The target is a bacterial Pleckstrin homology domain-containing protein.

Target sequence: MAVQERQVAFDREDQLKQIQSGLMQGEELFCVYDATGTGTGFVALTDHRVILQNKSFVGNKIAMVSLPYSRIVEVGLLSNKSWMGNFFSTSEVYVRTSGGDLHQMAFRGVDKAKYAHDLILHYLTK

Starting nanobody, numbered sequentially along the chain: QVQLVESGGGLVQPGRSLRLSCAASGYLLRLFRTAWYRQAPGKQRELVASIFLDDRTNYADSVKGRFTISRDNGKNTVYLQMNSLKPEDTAVYYCNVRADDYWGQGTQVTVSS

In silico complex, binder last:
Amino acid sequence: MAVQERQVAFDREDQLKQIQSGLMQGEELFCVYDATGTGTGFVALTDHRVILQNKSFVGNKIAMVSLPYSRIVEVGLLSNKSWMGNFFSTSEVYVRTSGGDLHQMAFRGVDKAKYAHDLILHYLTK
Amino acid sequence: QVQLVESGGGLVQPGRSLRLSCAASGYLLRLFRTAWYRQAPGKQRELVASIFLDDRTNYADSVKGRFTISRDNGKNTVYLQMNSLKPEDTAVYYCNVRADDYWGQGTQVTVSS
């Protein structure tokens, strides 16, 4: 059945519905993941762009930022290394745009961060 | 270059098992939805099973309980384990990656006494 082929990975259904309402025609959504940390709401990844909801604006404003892959020049993983030297977490991803802006995304675990990093890298090297 | 190569098809008797493989090169299968489709002569291509980036799976009603889709990320390969095969499972089986609409060449499965 064609409908079941478009299943999307997501943390929260309300975030998924919000993103789905704003997709371009033919745009494929891969995931909508909750973002942890100060000011970050969620991150969506599609075949065209990274979509960030930022809740850090002063007052009650919320920003939705679209970063097309053609405007991203760098993607990286951020890791925390324990003082024991063998434990670290890679739950954060950053992207840098061609205009120099840095966008940081904190995920609910290392597997989601690695997925996001590798998916973005796939489209940057395509 | 992206390549999807199916293997593991063949002629088997009813009730037997086969395992199909879809090996990818130039493409990380763990990032995208991968599916098996099948097409019998004179029929439309139909979805058999799919596996998603978060390991959730879906199956056509006609194969539930008999077929199992799985993925080995270390080998960049998706499998279809087909148990209790029936003559109506006879078809060419295709591997598909939805995101960029990649298809393999297909592997024939024939179930006949």

Every structure and binding effect described here was computed, not measured.

## Step 1: R30Y

The binder's R30, in CDR1, formed a salt bridge with the target's helical D118 but sat near the like charge of K114. Compared with the starting design, the binder carrying R30Y showed a predicted gain in affinity and became the incumbent. The tyrosine hydrogen-bonded to D118 and packed against it and Y115. Elsewhere, binder L31 reached target H122, while binder F32 left target Y123. Keeping a polar link to D118 without repelling K114 may have helped.

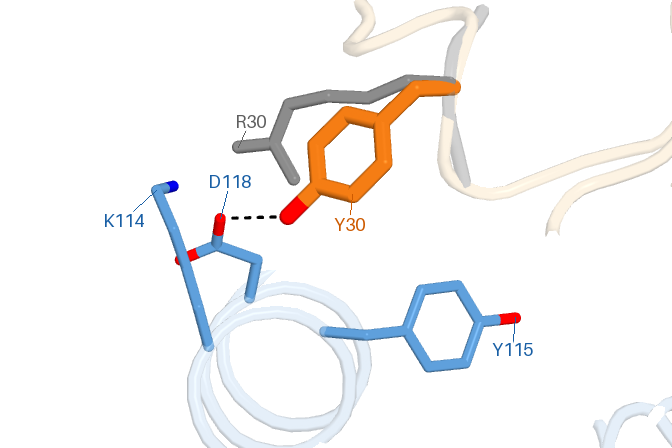
R30Y beside target K114, Y115 and D118, with the old side chain gray, the new one orange and target residues blue. Throughout, dashed lines are the polar contacts of just the one model drawn; a bond that most other predictions lack is treated as absent in the text.

## Step 2: L31N and L53N

In CDR1, L31 lay against the target's Y115, D118, L119 and H122, with a backbone hydrogen bond to Y115. In CDR2, L53 touched target A9, F30 and Y115. The double asparagine variant was predicted to lose much of its affinity. It could not be placed reliably on the target. Polar amides probably suited this largely hydrophobic surface poorly, though neither mutation was tested alone.

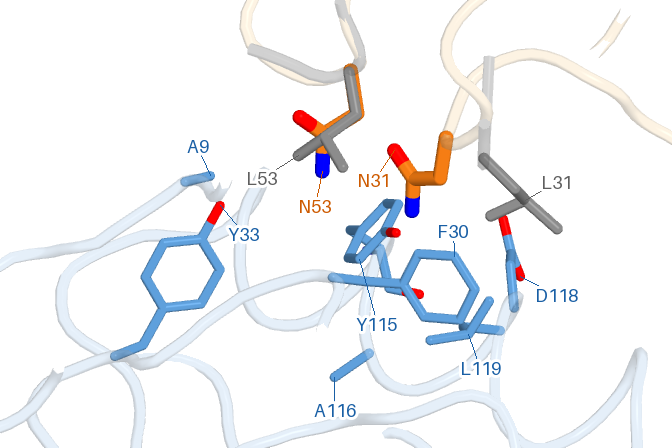
L31N and L53N laid onto the earlier pose, near target A9, F30, Y115, D118 and L119.

## Step 3: R33S and R98N

R33 in CDR1 only grazed the target's Q4 and E5. R98 in CDR3 packed against and hydrogen-bonded to target Q4, close to the like-charged R6. Put simply, R33S with R98N made the modelled binder stick less tightly. No dependable pose emerged. Removing two long, positive side chains may have cost polar contacts with the target's N-terminal loop.

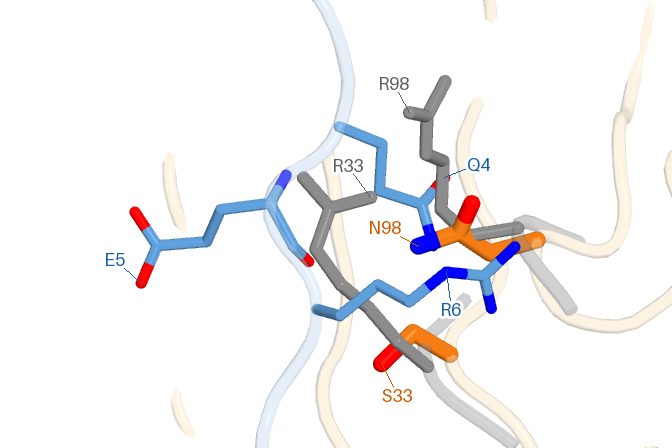
R33S and R98N near target Q4, E5 and R6.

## Step 4: L31F and F52T

L31 still rested on the target helix around Y115 and L119, while F52 in CDR2 covered target loop residues Q7, V8 and A9. In the prediction, L31F with F52T seemed to hurt binding badly. The binding position became uncertain. Phenylalanine might have crowded the helix, or threonine might have been too small to cover the loop.

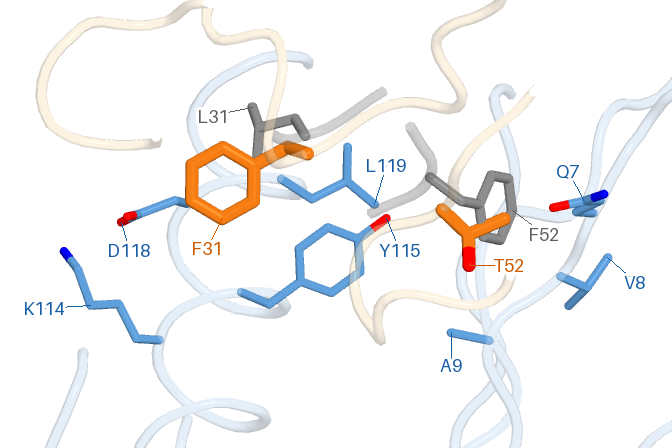
L31F and F52T with target Q7, V8, A9, Y115, D118 and L119.

## Step 5: L28K and L53P

L28 in CDR1 leaned on the target's D118, and L53 touched target A9, F30 and Y115. For L28K with L53P, the computed binding call was an improvement, and both were carried forward. K28 made no lasting contact, and P53 kept only Y115. The binder also lost packing from Y30 to target Y115 and from D54 to target A9, along with R56's hydrogen bond to the target V8 backbone. These losses did not explain the gain, though proline may have steadied CDR2.

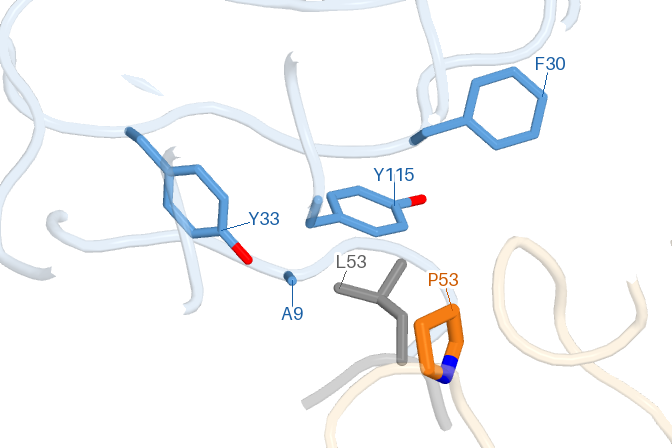
L53P near target A9, F30, Y33 and Y115.

## Step 6: R33V

In the new incumbent, R33 formed a salt bridge with the target's E5. Predicted binding by the R33V variant trailed far behind the incumbent's. Valine only brushed target Q7. Short and uncharged, it could not pair with the glutamate, which likely accounted for the loss.

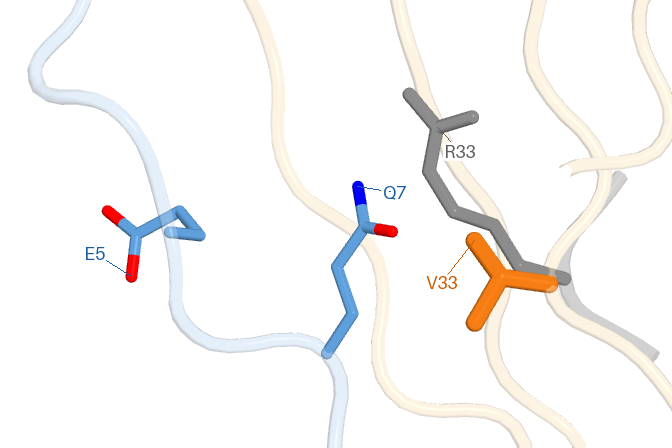
R33V beside target E5 and Q7.

## Step 7: R33M and N58S

Alongside R33's salt bridge to target E5, N58 in CDR2 packed against target V3 and E5. Relative to the incumbent, the binder carrying R33M and N58S showed a large predicted loss of affinity. Its pose was unresolved. Methionine offered length without charge, consistent with a need for the salt bridge, but the smaller serine may also have contributed.

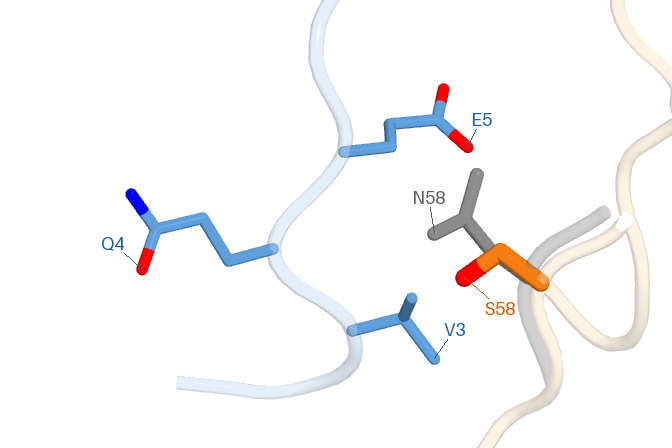
N58S laid onto the earlier pose, near target V3, Q4 and E5.

## Step 8: N58R and D101N

N58 sat against target V3 and E5, and D101 in CDR3 lay near the like charge of target E28. The variant with N58R and D101N was expected to lose affinity. R58 merely skimmed target Q4 and E5, and N101 had no persistent contact. Binder F32 regained target Y123, while binder Y30 stopped packing on target D118. Any relief of repulsion was apparently outweighed, perhaps by the poorer fit at 58.

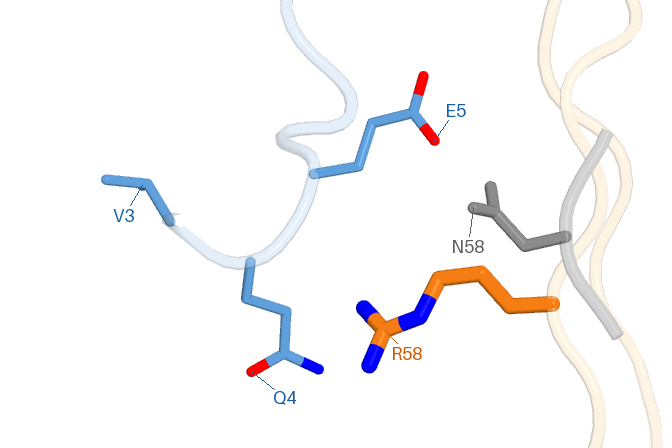
N58R beside target V3, Q4 and E5.

## Step 9: F52Y and P53F

F52 now lay along the target's E5, R6 and Q7, and P53 touched target Y115. Together, F52Y and P53F made the binder stick less tightly in the model. Y52 retained only Q7. F53 touched target A9 as well as Y115, and binder F32 reached target Y123. Reduced coverage of the target loop or the loss of proline's rigidity could have been responsible.

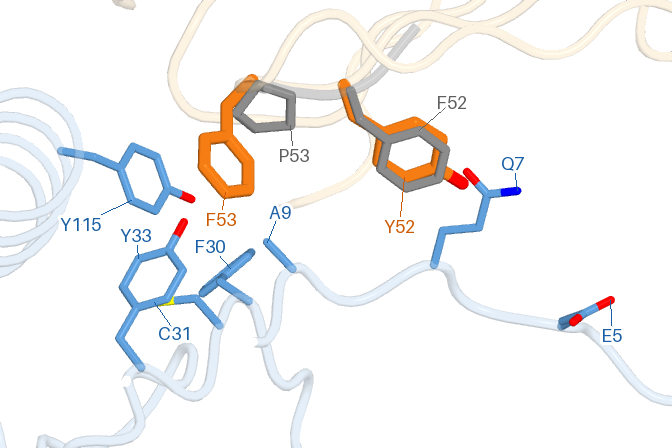
F52Y and P53F with target E5, Q7, A9, F30 and Y115.

## Step 10: N58H

This mutation changed only N58, which packed against target V3 and E5. N58H seemed to hurt predicted binding. Histidine barely reached E5 and lost V3. Like the earlier arginine, the ring appeared to fit this spot less well than the compact amide.

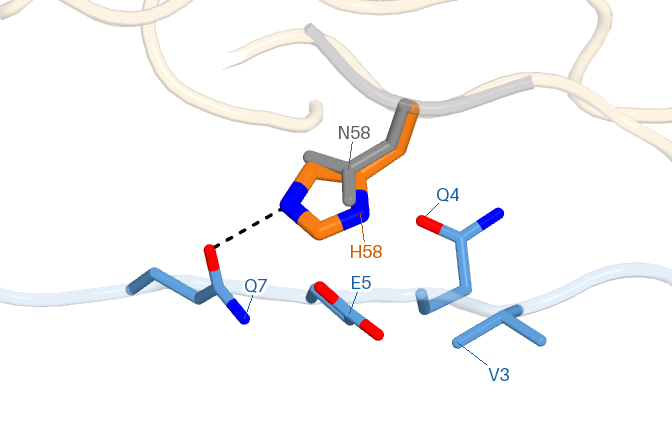
N58H near target V3, Q4, E5 and Q7.

## Step 11: F32S and R56S

F32 in CDR1 nestled against the target's strand residue F30 and helical L119 and H122. R56 in CDR2 packed against target R6 and hydrogen-bonded to its backbone, despite their like charges. The computed call for F32S with R56S was sharply weakened binding. No convincing complex formed. Serines would have left both the hydrophobic patch and R6 uncovered, and either could have mattered.

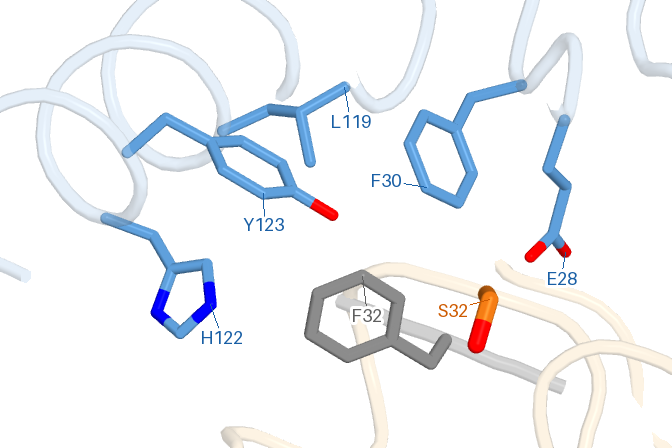
F32S near target F30, L119, H122 and Y123.

## Step 12: F32Y and S50K

F32 occupied that same patch, while S50 in CDR2 hydrogen-bonded to target E5. Modelled binding by the variant with F32Y and S50K fell well short of the incumbent's. The binder found no settled position. The added hydroxyl may have been awkward to bury, or lysine, despite complementing E5's charge, may have been too long for serine's place.

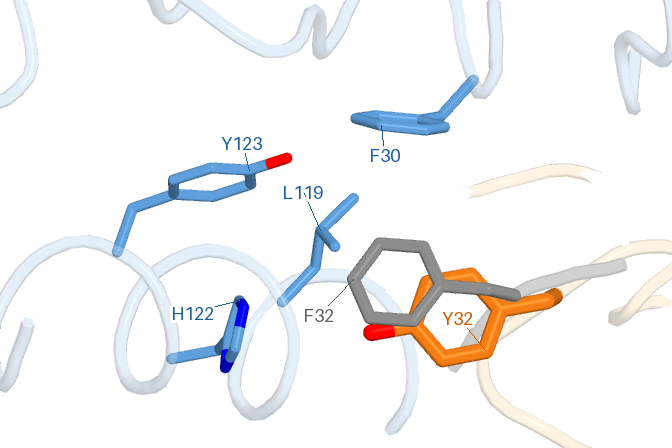
F32Y near target F30, L119, H122 and Y123.

## Step 13: P53L

P53 touched only target Y115, and this mutation restored the original leucine while keeping K28. Against the incumbent, the binder carrying P53L showed a steep predicted drop in affinity. Leucine added a contact with target A9, and binder Y30 regained target Y115, but binder K28 approached the like-charged target K114. This reversal isolated proline's value, which plausibly came from loop shape rather than contact area.

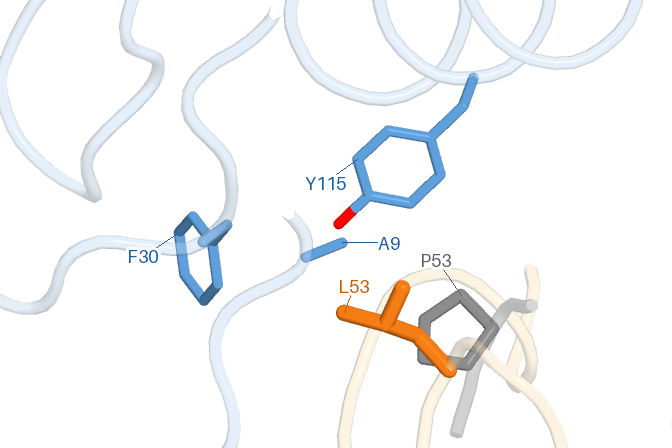
P53L beside target A9, F30 and Y115.

## Step 14: L31Y and R56W

L31 packed against the target helix from Y115 to H122, and R56 held the backbone of target R6. The variant with L31Y and R56W was predicted to lose a great deal of affinity. It could not be positioned with confidence. Either bulky ring might have disrupted a close fit, and tryptophan may not have reproduced arginine's hydrogen bond.

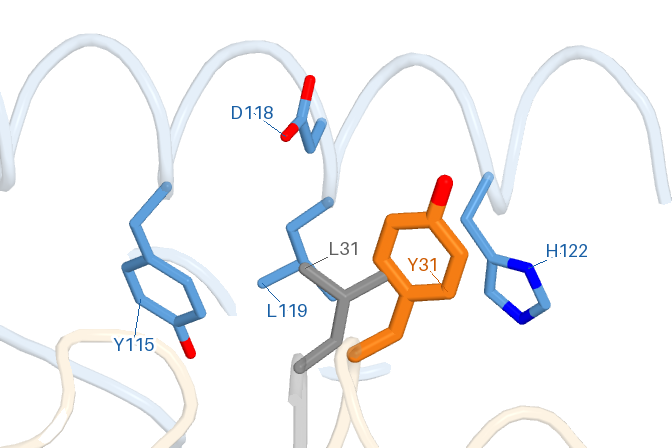
L31Y beside target Y115, D118, L119 and H122.

## Step 15: Y30R and A99K

The binder's Y30 packed against and hydrogen-bonded to target D118, whereas A99 in CDR3 had no stable contact. Y30R with A99K made the modelled binder stick much more tightly, and both entered the incumbent. R30 recovered its salt bridge to D118, again near target K114, and framework L47 gained packing on target E5. K99 made no consistent contact. Since tyrosine had been favored in step 1, the restored bridge was not a sufficient explanation. The changed background or an indirect effect of K99 may have mattered.

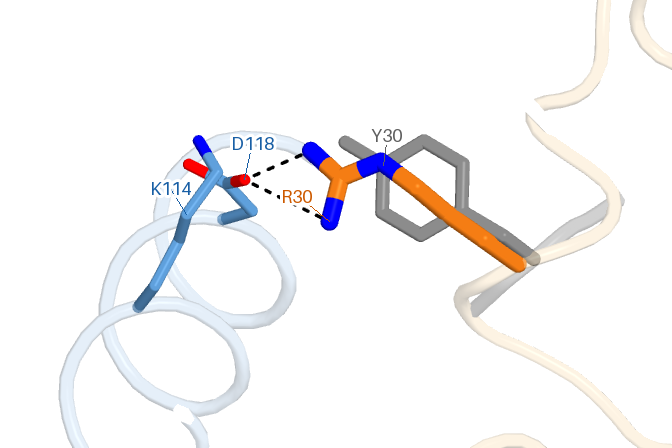
Y30R beside target K114 and D118.

## Step 16: R98N

In this incumbent, R98 formed salt bridges with the target's E28 and D47, packed against target F30 and hydrogen-bonded to target Y123, though it lay near the like-charged K126. R98N seemed to hurt computed binding severely. Asparagine scarcely touched E28, and binder D101 was no longer close to that residue. The short, neutral amide evidently could not replace arginine's reach and charge.

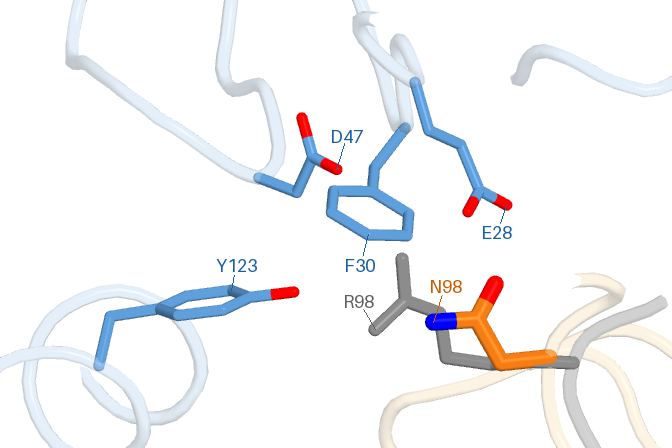
R98N with target E28, F30, D47 and Y123.

## Step 17: F52S and R98H

F52 covered target E5, R6 and Q7, and R98 bridged target E28 and D47. For F52S with R98H, the predicted call was greatly weakened binding. S52 had no lasting contact, and H98 only grazed target R6 and E28. Binder D100 gained a salt bridge with target K126, but binder R33 lost its bridge to E5, and binder L47 left V3 and E5. The hold on both the N-terminal loop and the acidic pair appeared to loosen.

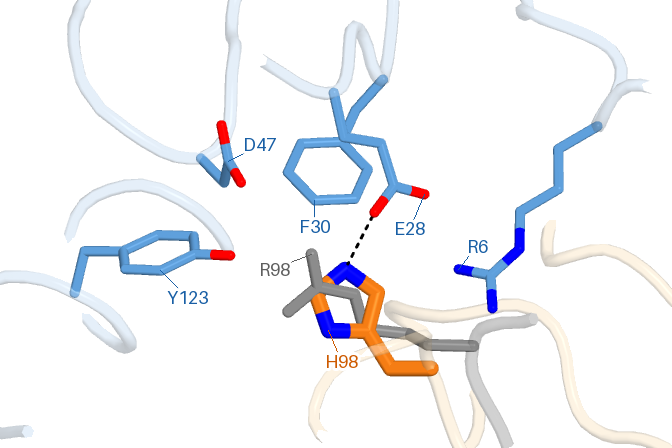
R98H near target R6, E28, F30, D47 and Y123.

## Step 18: Y27I

Y27 in CDR1 rested against the target's H122. Predicted binding by the Y27I variant resembled that of the incumbent, which was retained. Isoleucine made no steady contact, suggesting that the tyrosine's packing contributed little.

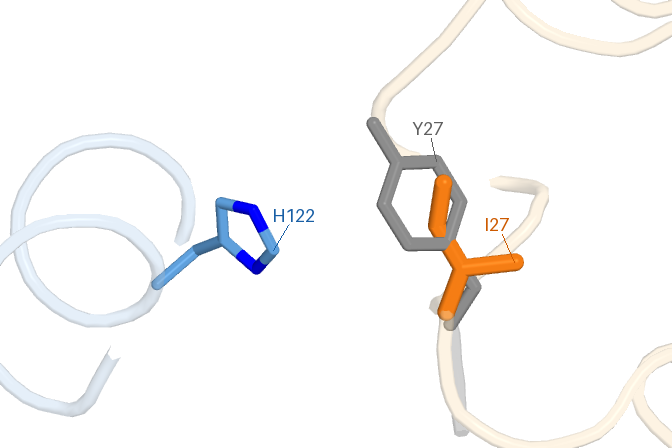
Y27I beside target H122.

## Step 19: L31V and R56Y

L31 still lay against target Y115, D118, L119 and H122, and R56 against target R6. Compared with the incumbent, the binder carrying L31V and R56Y showed a large computed loss of affinity. No reliable pose was found. Valine may have been too short to pack on the helix, or tyrosine may have lost the backbone hydrogen bond to R6.

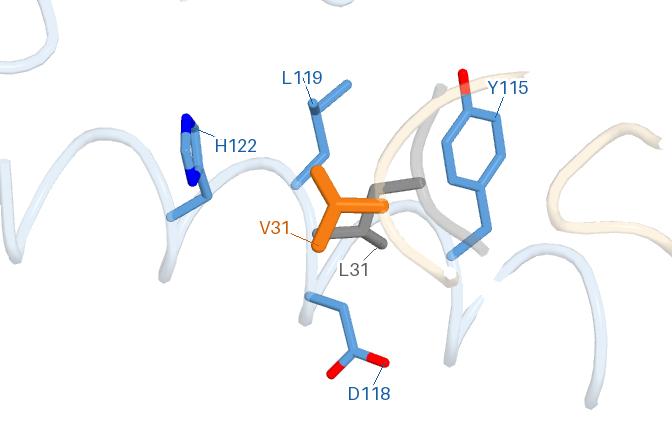
L31V beside target Y115, D118, L119 and H122.

## The final design and the target's preferences

The best design came from step 15 and differed from the start by L28K, L53P and A99K. It had a confidently modelled interface and was predicted to bind far better than the starting nanobody.

Final sequence: QVQLVESGGGLVQPGRSLRLSCAASGYKLRLFRTAWYRQAPGKQRELVASIFPDDRTNYADSVKGRFTISRDNGKNTVYLQMNSLKPEDTAVYYCNVRKDDYWGQGTQVTVSS

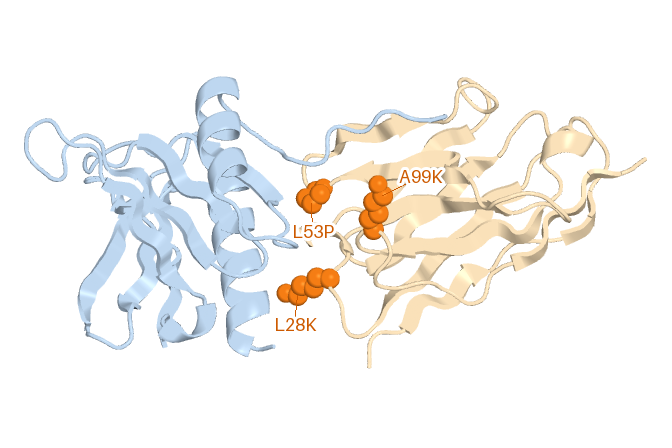
The final complex, with the target pale blue, the binder pale orange and side chains that differ from the start as orange spheres.

The predictions favored arginine at binder position 33, facing target E5, and at 98, facing target E28 and D47. Single mutations supported both, as they did proline at 53 and asparagine at 58. At binder position 30, either arginine or tyrosine could engage target D118, while Y27 appeared replaceable.

Binder L31 and F32 supplied hydrophobic cover for the target's F30, Y115, L119 and H122. Binder S50, F52 and R56 held the target's N-terminal loop through a small hydrogen-bonding side chain, an aromatic ring and a long hydrogen-bond donor. These five were changed only in paired mutations, so their individual requirements remained less certain.

The predictions argued against neutralizing R33 or R98, enlarging N58, or making the hydrophobic contacts polar or bulkier. They also disfavored trading P53 for a larger side chain merely to add contacts.